Designing a small helical binder for hemolytic toxin Avt-1

The target is hemolytic toxin Avt-1 from Testudines, and the sequence used here may be just one domain of it.

Target sequence: MAYVEKLVQETDAGRCVGIQIINNTRDMTLENPRTYCFSGSAMIDPVPQIPPGSSESFLFKKTSYTARGSVGVLSYESAAFTLAIMFSNPFDRFLYSIEFAIELFAGRTHFHNMERLYHYMYGHNPPYKCESFQKTMLTDDQDGQLEVTNQEIQVKATMSNKKKSIIKVQIEQGDRCPSDAAHSASLESTQN

Starting binder, 63 residues: MTPEEYYDENQRLLEEYAANQHDREKAKRLIAELDELQEEVFKVISPAEFRKWYREKLRKSEQ

A model of the two together, with the target as the first chain:
């Protein structure tokens, strides 16, 4: 049983979001986590760093005795990219659907205001062909699946459609060989 | 239970909660009742069925 499943299973919260991030990059450390909770709070905070080849898990939960769920945004940065994850696990699952979004930014993006980032990701629908920002609403008892990419990084994420929900995020690095500084990062470039 | 019956009972509980949310014992009880109501309704109505009814309800209120 993965650690995030254990965290979610053992939590006494009526609504929660466990997040597991699997860093499958060769040399990119995720660091400097930042959060904003529209509702609820972190029960197990994001760890300061997620080194290459490692996996870490953390947990957000609703505020007890309120009619509000677990809703917010988390970001991690690395030298090459910044990843943002917006999550919404509402208390009223009949009126509202669970939804989440992921967005991939170039370089170390310092958000001036994490609350504004949350409202952007919650209120904004990505264009149909946007590769760096994806969002979905979980309907009909189905889990959600999202994928974002840039020239070097691919991020796949799933979210379970449950009161005690789990987001699993897998970060992959392409097989591109960066041969000199004149080339922009391109996951489809090849060299002999 | 029908979508309308769920909606009406849910609204009744939410109104009582709003009126009493500063009383921790009442808030605790009312949130537990709301959560129990959802669990019972899940046995007989899907969220998709409820949202279809709710959209139609809103459409009629605009006439």
């Amino acid at each position: 049983m993965a650690y995030v499943e254990k965290l979610v299973q053992e939590t006494d919260a009526g609504r929660c979001v466990g997040i597991q991030i699997i860093n499958n990059t060769r040399d990119m450390t995720l660091e400097n986590p930042r959060t904003y909770c529209f509702s609820g709070s972190a029960m197990i905070d994001p760890v300061p760093q997620i080194p290459p080849g490692s996996s870490e898990s953390f947990l957000f939960k609703k505020t007890s005795y309120t009619a509000r769920g677990s809703v917010g945004v988390l970001s991690y940065e690395s030298a090459a990219f910044t990843l943002a994850i917006m999550f919404s696990n509402p208390f009223d699952r009949f009126l509202y659907s669970i939804e989440f979004a992921i967005e991939l930014f170039a370089g170390r993006t310092h958000f001036h205001n994490m609350e504004r980032l949350y409202h952007y990701m919650y209120g904004h629908n990505p264009p149909y062909k946007c590769e760096s920002f994806q969002k979905t609403m979980l309907t009909d008892d189905q889990d959600g699946q999202l994928e974002v990419t840039n020239q070097e990084i691919q991020v796949k994420a799933t979210m379970s459609n449950k009161k005690k929900s789990i987001i699993k995020v897998q970060i992959e690095q392409g097989d591109r060989c960066p041969s000199d500084a004149a080339h922009s990062a391109s996951l489809e470039s090849t060299q002999n | 239970m029908t979508p309308e019956e769920y909606y009406d009972e849910n609204q009744r509980l939410l109104e009582e909660y709003a009126a009493n949310q500063h009383d921790r014992e009442k808030a605790k009880r009312l949130i537990a009742e709301l959560d129990e109501l959802q669990e019972e309704v899940f046995k007989v109505i899907s969220p998709a069925e409820f949202r279809k009814w709710y959209r139609e309800k809103l459409r009629k209120s605009e006439q």

The site is made of loops. One target loop presents Tyr65, Thr66 and Ala67, another runs from Phe91 to Ser97 and includes Arg93, Phe94 and Leu95, and the basic residues Arg15, Lys62 and Lys163 also contribute. The binder meets this surface with three helices. All structures and binding effects here are computed estimates that would need experimental confirmation. Every mutation is in the binder, and each mutant is made from, and compared with, the best design so far.

We begin with Tyr17Met in helix 1, where the tyrosine hydrogen bonds to the backbone of target Tyr65. Introduce Tyr17Met and what you get is a predicted decline in binding. Methionine rests against target Thr66, and several other contacts rearrange. It has no hydroxyl, so the missing hydrogen bond is a likely cause.

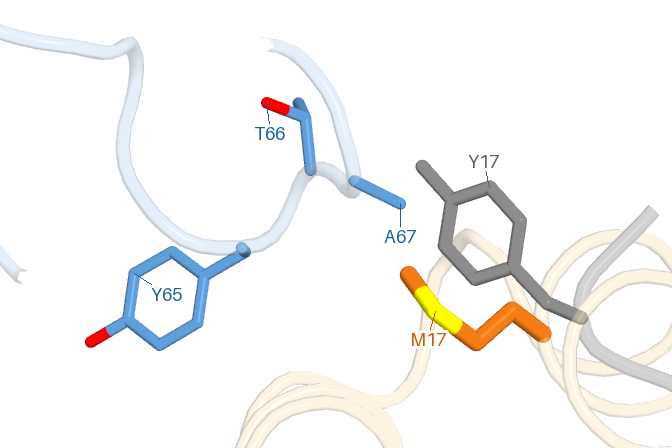
Tyr17Met near target Tyr65, Thr66 and Ala67, with the old side chain gray, the new one orange and the target's residues blue. Dashes in these pictures mark polar contacts in a single prediction; the discussion ignores those that don't recur across predictions.

Phe42His changes a helix 2 residue that lies against target Arg93 and Phe94. The binder with Phe42His is a stronger predicted hit than the starting design. Histidine keeps only the Phe94 contact, and binder Gln38 also loses touch with that ring, so the contacts do not explain the gain. His42 is carried forward.

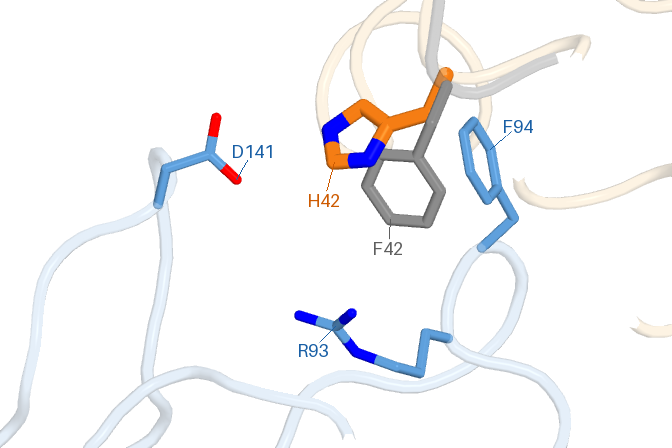
Phe42His with target Arg93, Phe94 and Asp141.

Next is Arg24Asn + Val41Trp + Arg51His. Arg24 grazes target Tyr65, Val41 sits against target Phe94, and Arg51, in helix 3, hydrogen bonds to target Ser97 and the backbone of Arg93, Phe94 and Tyr96. With these mutations introduced, the predicted affinity falls. Asn24 has no steady contact, Trp41 still meets Phe94, and His51 only brushes the loop. The lost arginine hydrogen bonds are a plausible cause, though three simultaneous changes prevent a firm assignment.

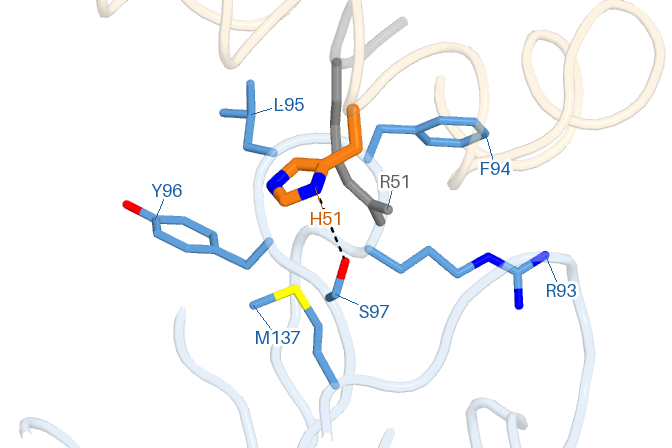
Arg51His beside target residues Arg93 to Ser97 and Met137.

Ile45Met alters the loop between helices 2 and 3, where isoleucine contacts target Phe94. For the Ile45Met mutant, the interface is predicted to bind about the same. Methionine hardly reaches Phe94, while binder Arg24 settles onto target Tyr65. Close packing here seems dispensable, or its loss is offset. Ile45 stays.

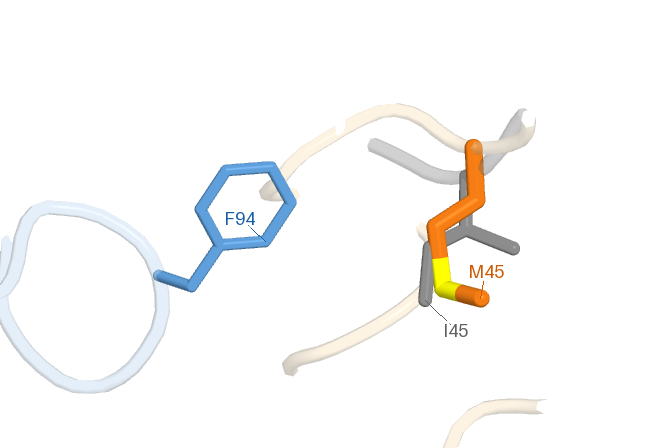
Ile45Met beside target Phe94.

Pro47Val replaces a proline at the start of helix 3 that also touches target Phe94. Introduce it and you get a large decline in predicted binding. Valine still touches Phe94, so the contacts offer no explanation. Proline restricts the backbone and often suits the first turn of a helix, so it may help to position helix 3.

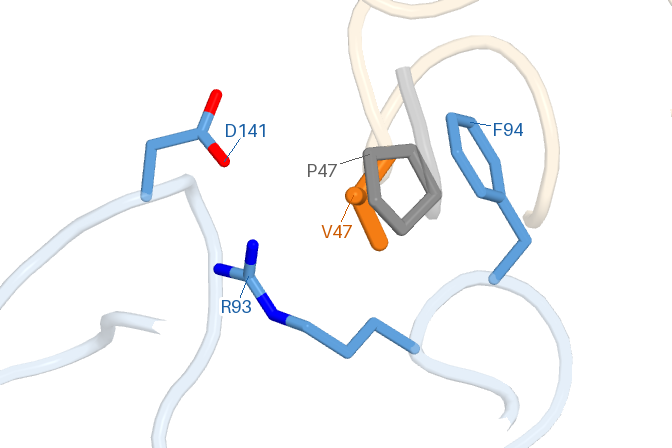
Pro47Val with target Arg93, Phe94 and Asp141.

In Ala27Glu + Val41Phe + Ser46Arg, Ala27 starts in slight contact with target Tyr65, while Val41 packs against target Phe94 and Ser46 grazes it. This binder is a much weaker predicted hit than the best design so far. Yet Glu27 hydrogen bonds to target Ser64 and the Tyr65 backbone, Phe41 meets Phe94, and Arg46 forms a salt bridge with target Asp140. Binder Asp35 loses its packing against target Phe91. The larger side chains may disturb the fit, and added contacts evidently need not mean a better design.

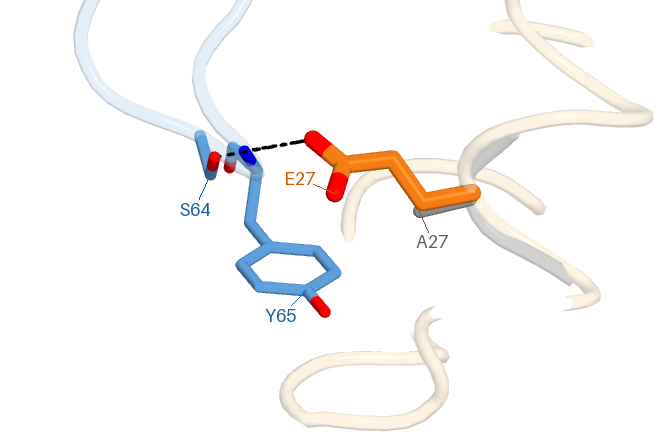
Ala27Glu near target Ser64 and Tyr65, with the old binder laid onto the new pose.

Asp35Phe removes a helix 2 carboxylate that forms salt bridges with target Arg15 and Lys163 and lies against Phe91. With Asp35Phe introduced, the predicted affinity holds roughly steady. The ring packs against target Gly14, Lys62 and Phe91, and this nonpolar contact perhaps makes up for the lost charge pairs. Asp35 is retained.

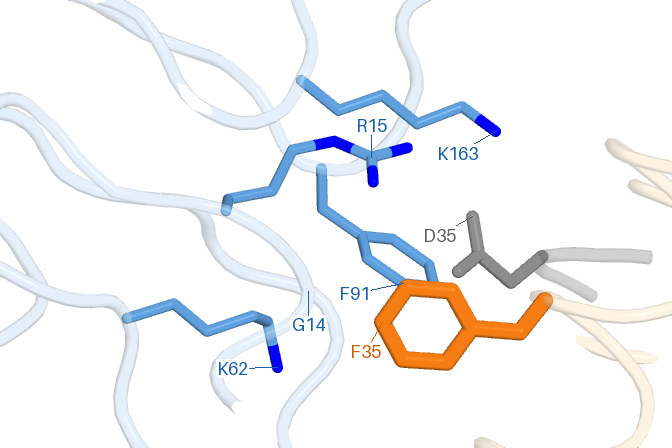
Asp35Phe among target Gly14, Arg15, Lys62, Phe91 and Lys163.

Phe50Tyr adds a hydroxyl to a helix 3 ring that contacts target Phe94 and Leu95. For this mutant, the interface is predicted to bind much as before. Tyrosine keeps both contacts, while neighboring Arg51 adjusts its hold on the loop. The ring probably does the work in either case, and Phe50 stays.

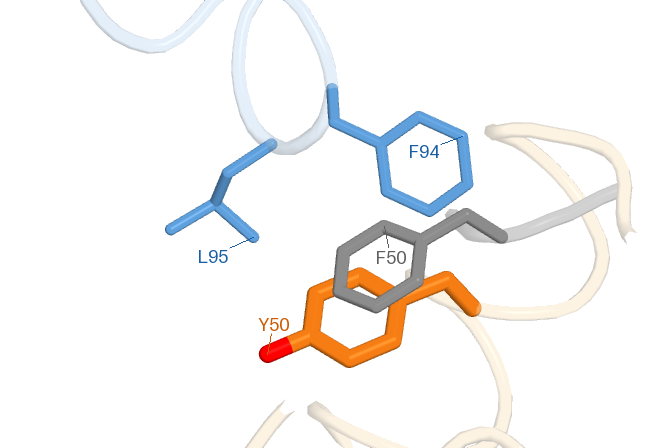
Phe50Tyr against target Phe94 and Leu95.

Glu39Asp + Val41Gly + His42Leu changes three helix 2 residues. Glu39 forms a salt bridge with target Lys163, and Val41 and His42 both contact target Phe94. Introduce the three and you get an improvement in predicted binding. Asp39 now pairs with target Arg93 as well as Lys163, Leu42 packs against Arg93 and Phe94, and Gly41 scarcely touches the target. Binder Asp35 and Gln38 also engage Arg93, by a salt bridge and a hydrogen bond, although Pro47 loses its Phe94 contact. Surrounding Arg93 with complementary groups may explain the gain, but no single mutation can be credited. All three are carried forward.

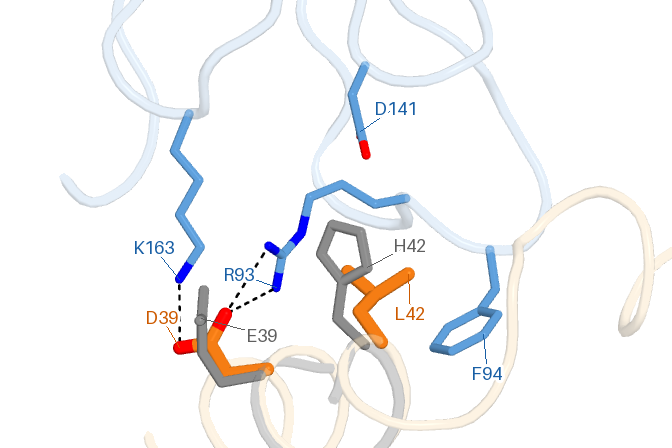
His42Leu and Glu39Asp with target Arg93, Phe94, Asp141 and Lys163.

Arg51Tyr is made in this new background, where Arg51 lies against target Tyr96 and hydrogen bonds to Ser97 and the backbone of Phe94 and Tyr96. The binder with Arg51Tyr is a weaker predicted hit. Tyrosine finds no steady contact. A rigid ring with one hydroxyl probably cannot replace a flexible side chain that donates several hydrogen bonds.

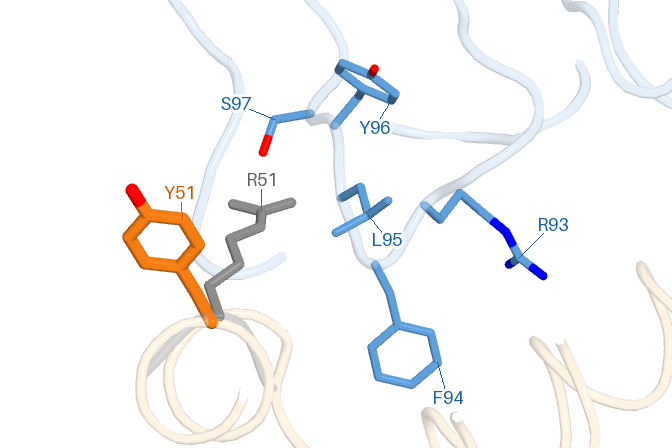
Arg51Tyr beside target residues Arg93 to Ser97.

Arg51Val puts a short, branched residue in place of the same loop-binding arginine. With it introduced, the predicted affinity falls sharply. The complex cannot be modelled with confidence, so no new contacts can be described. Valine has no side-chain donors and is a poor helix former, and both may contribute.

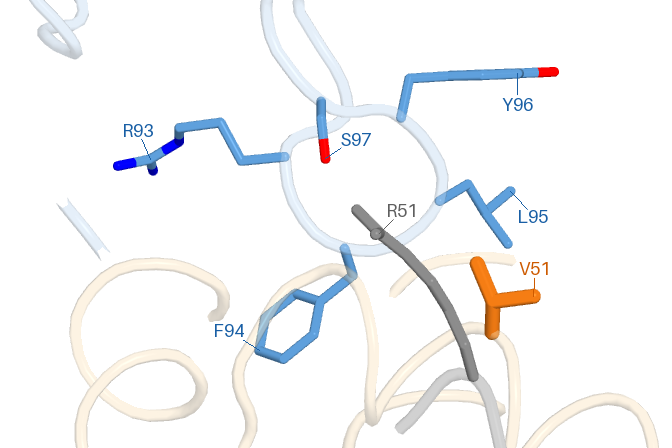
Arg51Val laid onto the earlier design's pose, near target residues Arg93 to Ser97.

In Tyr6Leu + Tyr17Gly + Asp39Glu, the original residues respectively contact target Phe94, hydrogen bond to the target Tyr65 backbone, and pair with target Arg93 and Lys163. For this mutant, the interface is predicted to bind far worse. Leu6 still meets Phe94, but Gly17 has no steady contact and Glu39 pairs only with Lys163. Binder Asp35 and Gln38 also lose bonds to Arg93. Weakening both target loops' contacts at once may account for the size of the drop.

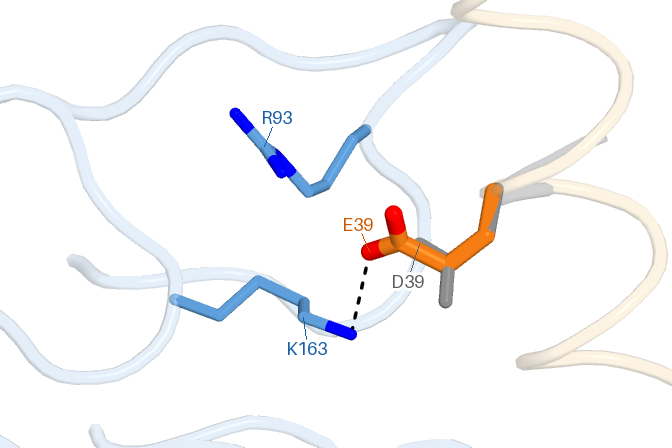
Asp39Glu with target Arg93 and Lys163.

Ala27Gly + Asp39Pro + Phe50Val replaces a light contact with target Tyr65, the salt bridges to Arg93 and Lys163, and a ring against Phe94 and Leu95. Introduce these and you get a steep predicted decline in binding. No reliable arrangement of the complex emerges. Proline and glycine both tend to destabilize the middle of a helix, so helix 2 itself may suffer, though the individual effects cannot be separated.

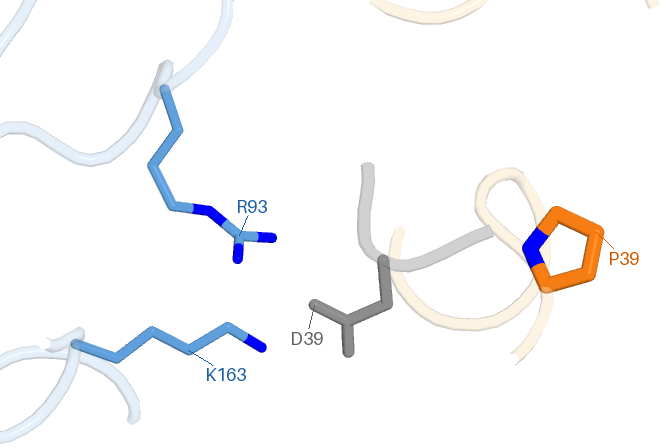
Asp39Pro laid onto the earlier design's pose, near target Arg93 and Lys163.

Asp39Trp + Leu42Gln + Arg51Met changes two residues that contact target Arg93, along with the arginine that holds the loop around target Tyr96. This binder is a far weaker predicted hit. Trp39 only skims target Lys163, Gln42 keeps just Phe94, and Met51 lightly touches Phe94 and Leu95. Asp35 and Gln38 lose bonds to Arg93 too. The combined loss of polar contacts is the likely reason.

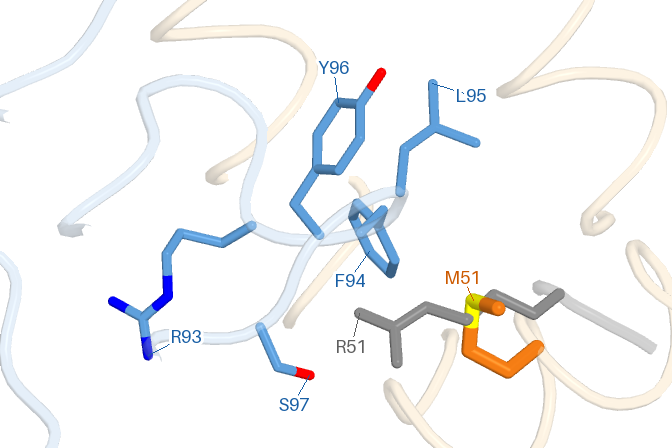
Arg51Met beside target residues Arg93 to Ser97.

Asp35Gly removes a side chain that now pairs with target Arg15, Arg93 and Lys163 and rests against Phe91. With Asp35Gly introduced, the predicted affinity falls. Glycine retains only a faint contact with Phe91. Phenylalanine is tolerated here in the earlier background, so the position seems to need either charge pairing or packing. Glycine supplies neither and may also loosen the helix.

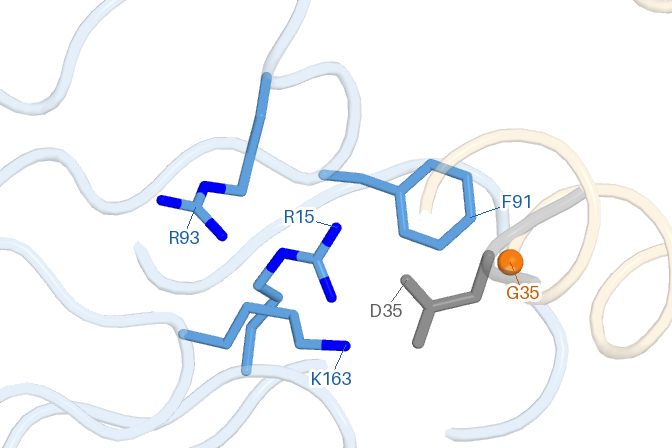
Asp35Gly with target Arg15, Phe91, Arg93 and Lys163.

Arg51Glu reverses the charge of the residue that bonds to target Ser97 and the nearby backbone. For the Arg51Glu mutant, the interface is predicted to bind worse. Glutamate makes no lasting contact, and binder Arg24 loses its packing against target Tyr65. A carboxylate cannot donate hydrogen bonds to backbone carbonyls, which fits the view that arginine's reach and multiple donors matter here.

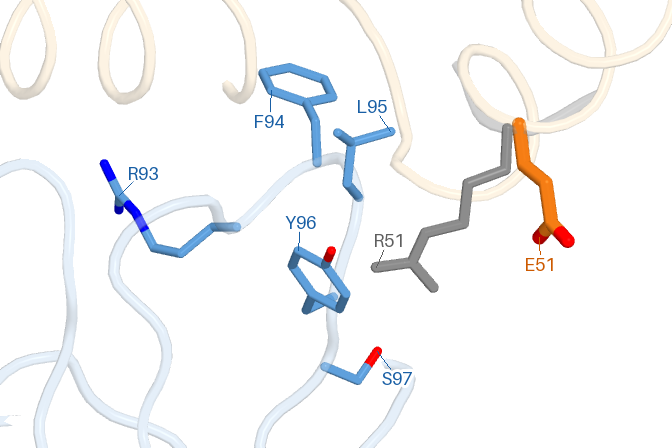
Arg51Glu beside target residues Arg93 to Ser97.

Arg24Gln + Asp39Glu + Ile45Leu alters residues that contact target Tyr65, the Arg93 and Lys163 pair, and Phe94, respectively. Introduce these and you get a decline in predicted binding. Each new residue keeps its predecessor's partners, but binder Asp35 and Leu42 lose their interactions with Arg93. Both mutants that restore Glu39 lack the Asp35 bridge to Arg93, which suggests that the shorter aspartate positions this arginine better. Neither tests that change alone.

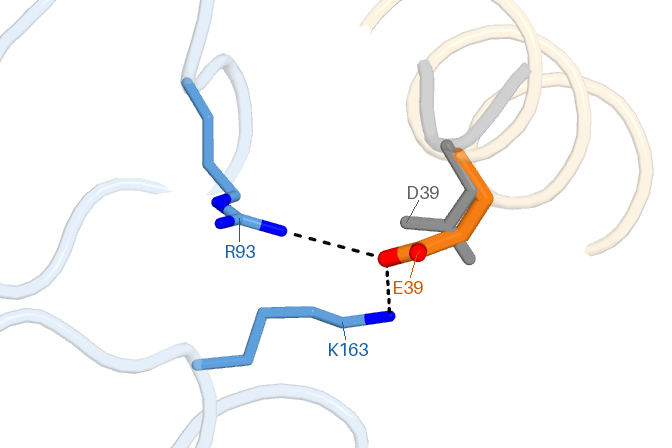
Asp39Glu with target Arg93 and Lys163.

In Ile31Leu + Asp39Ser + Arg51Tyr, Ile31 starts against target Tyr65, Thr66, Ala67 and Phe91, Asp39 bridges Arg93 and Lys163, and Arg51 bonds to the loop around Tyr96. This binder is a much weaker predicted hit. Leu31 keeps all four partners, Ser39 hydrogen bonds only to Lys163, and Tyr51 has no steady contact. Asp35 loses Phe91 and Arg93, and Gln38 loses its bond to the Arg93 backbone. The drop exceeds that of Arg51Tyr alone, so one or both of the other mutations probably add to it.

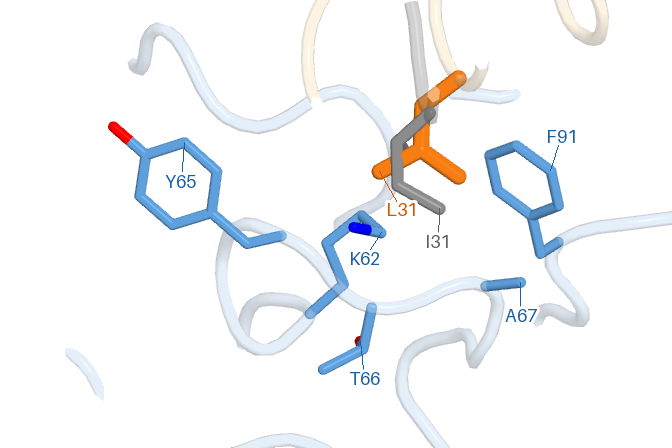
Ile31Leu among target Lys62, Tyr65, Thr66, Ala67 and Phe91.

The best design overall is the one made by Glu39Asp + Val41Gly + His42Leu. Relative to the start it carries Glu39Asp + Val41Gly + Phe42Leu, and it is predicted to bind better, with a confidently modelled interface.

Final binder: MTPEEYYDENQRLLEEYAANQHDREKAKRLIAELDELQDEGLKVISPAEFRKWYREKLRKSEQ

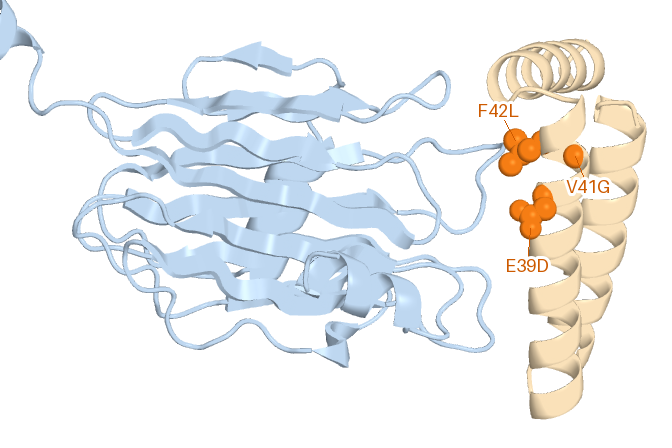
The whole final complex, with the target pale blue, the binder pale orange and the side chains that differ from the start as orange spheres.

For this target, the predictions favor polar anchors set among nonpolar contacts. Arginine at binder position 51 has the clearest support, since every mutant lacking its hydrogen bonds to the target loop around Tyr96 fares worse. Tyr17 anchors the target Tyr65 backbone. On helix 2, Asp35, Gln38 and Asp39 complement target Arg15, Arg93 and Lys163, with Leu42 against Arg93 and Phe94. The support for Asp39 and Leu42 comes only from combined mutations, and position 35 can accept an aromatic ring in at least one background.

In the modelled complex, binder Ile31 and Leu34 cover target Phe91, while Tyr6, Ile45, Phe50 and Tyr54 surround target Phe94 and Leu95. Position 45 tolerates methionine and position 50 tyrosine. The predictions favor keeping Pro47, and they argue against replacing Arg51 or Tyr17, stripping position 35 down to glycine, or making combined changes that loosen the contacts around target Arg93.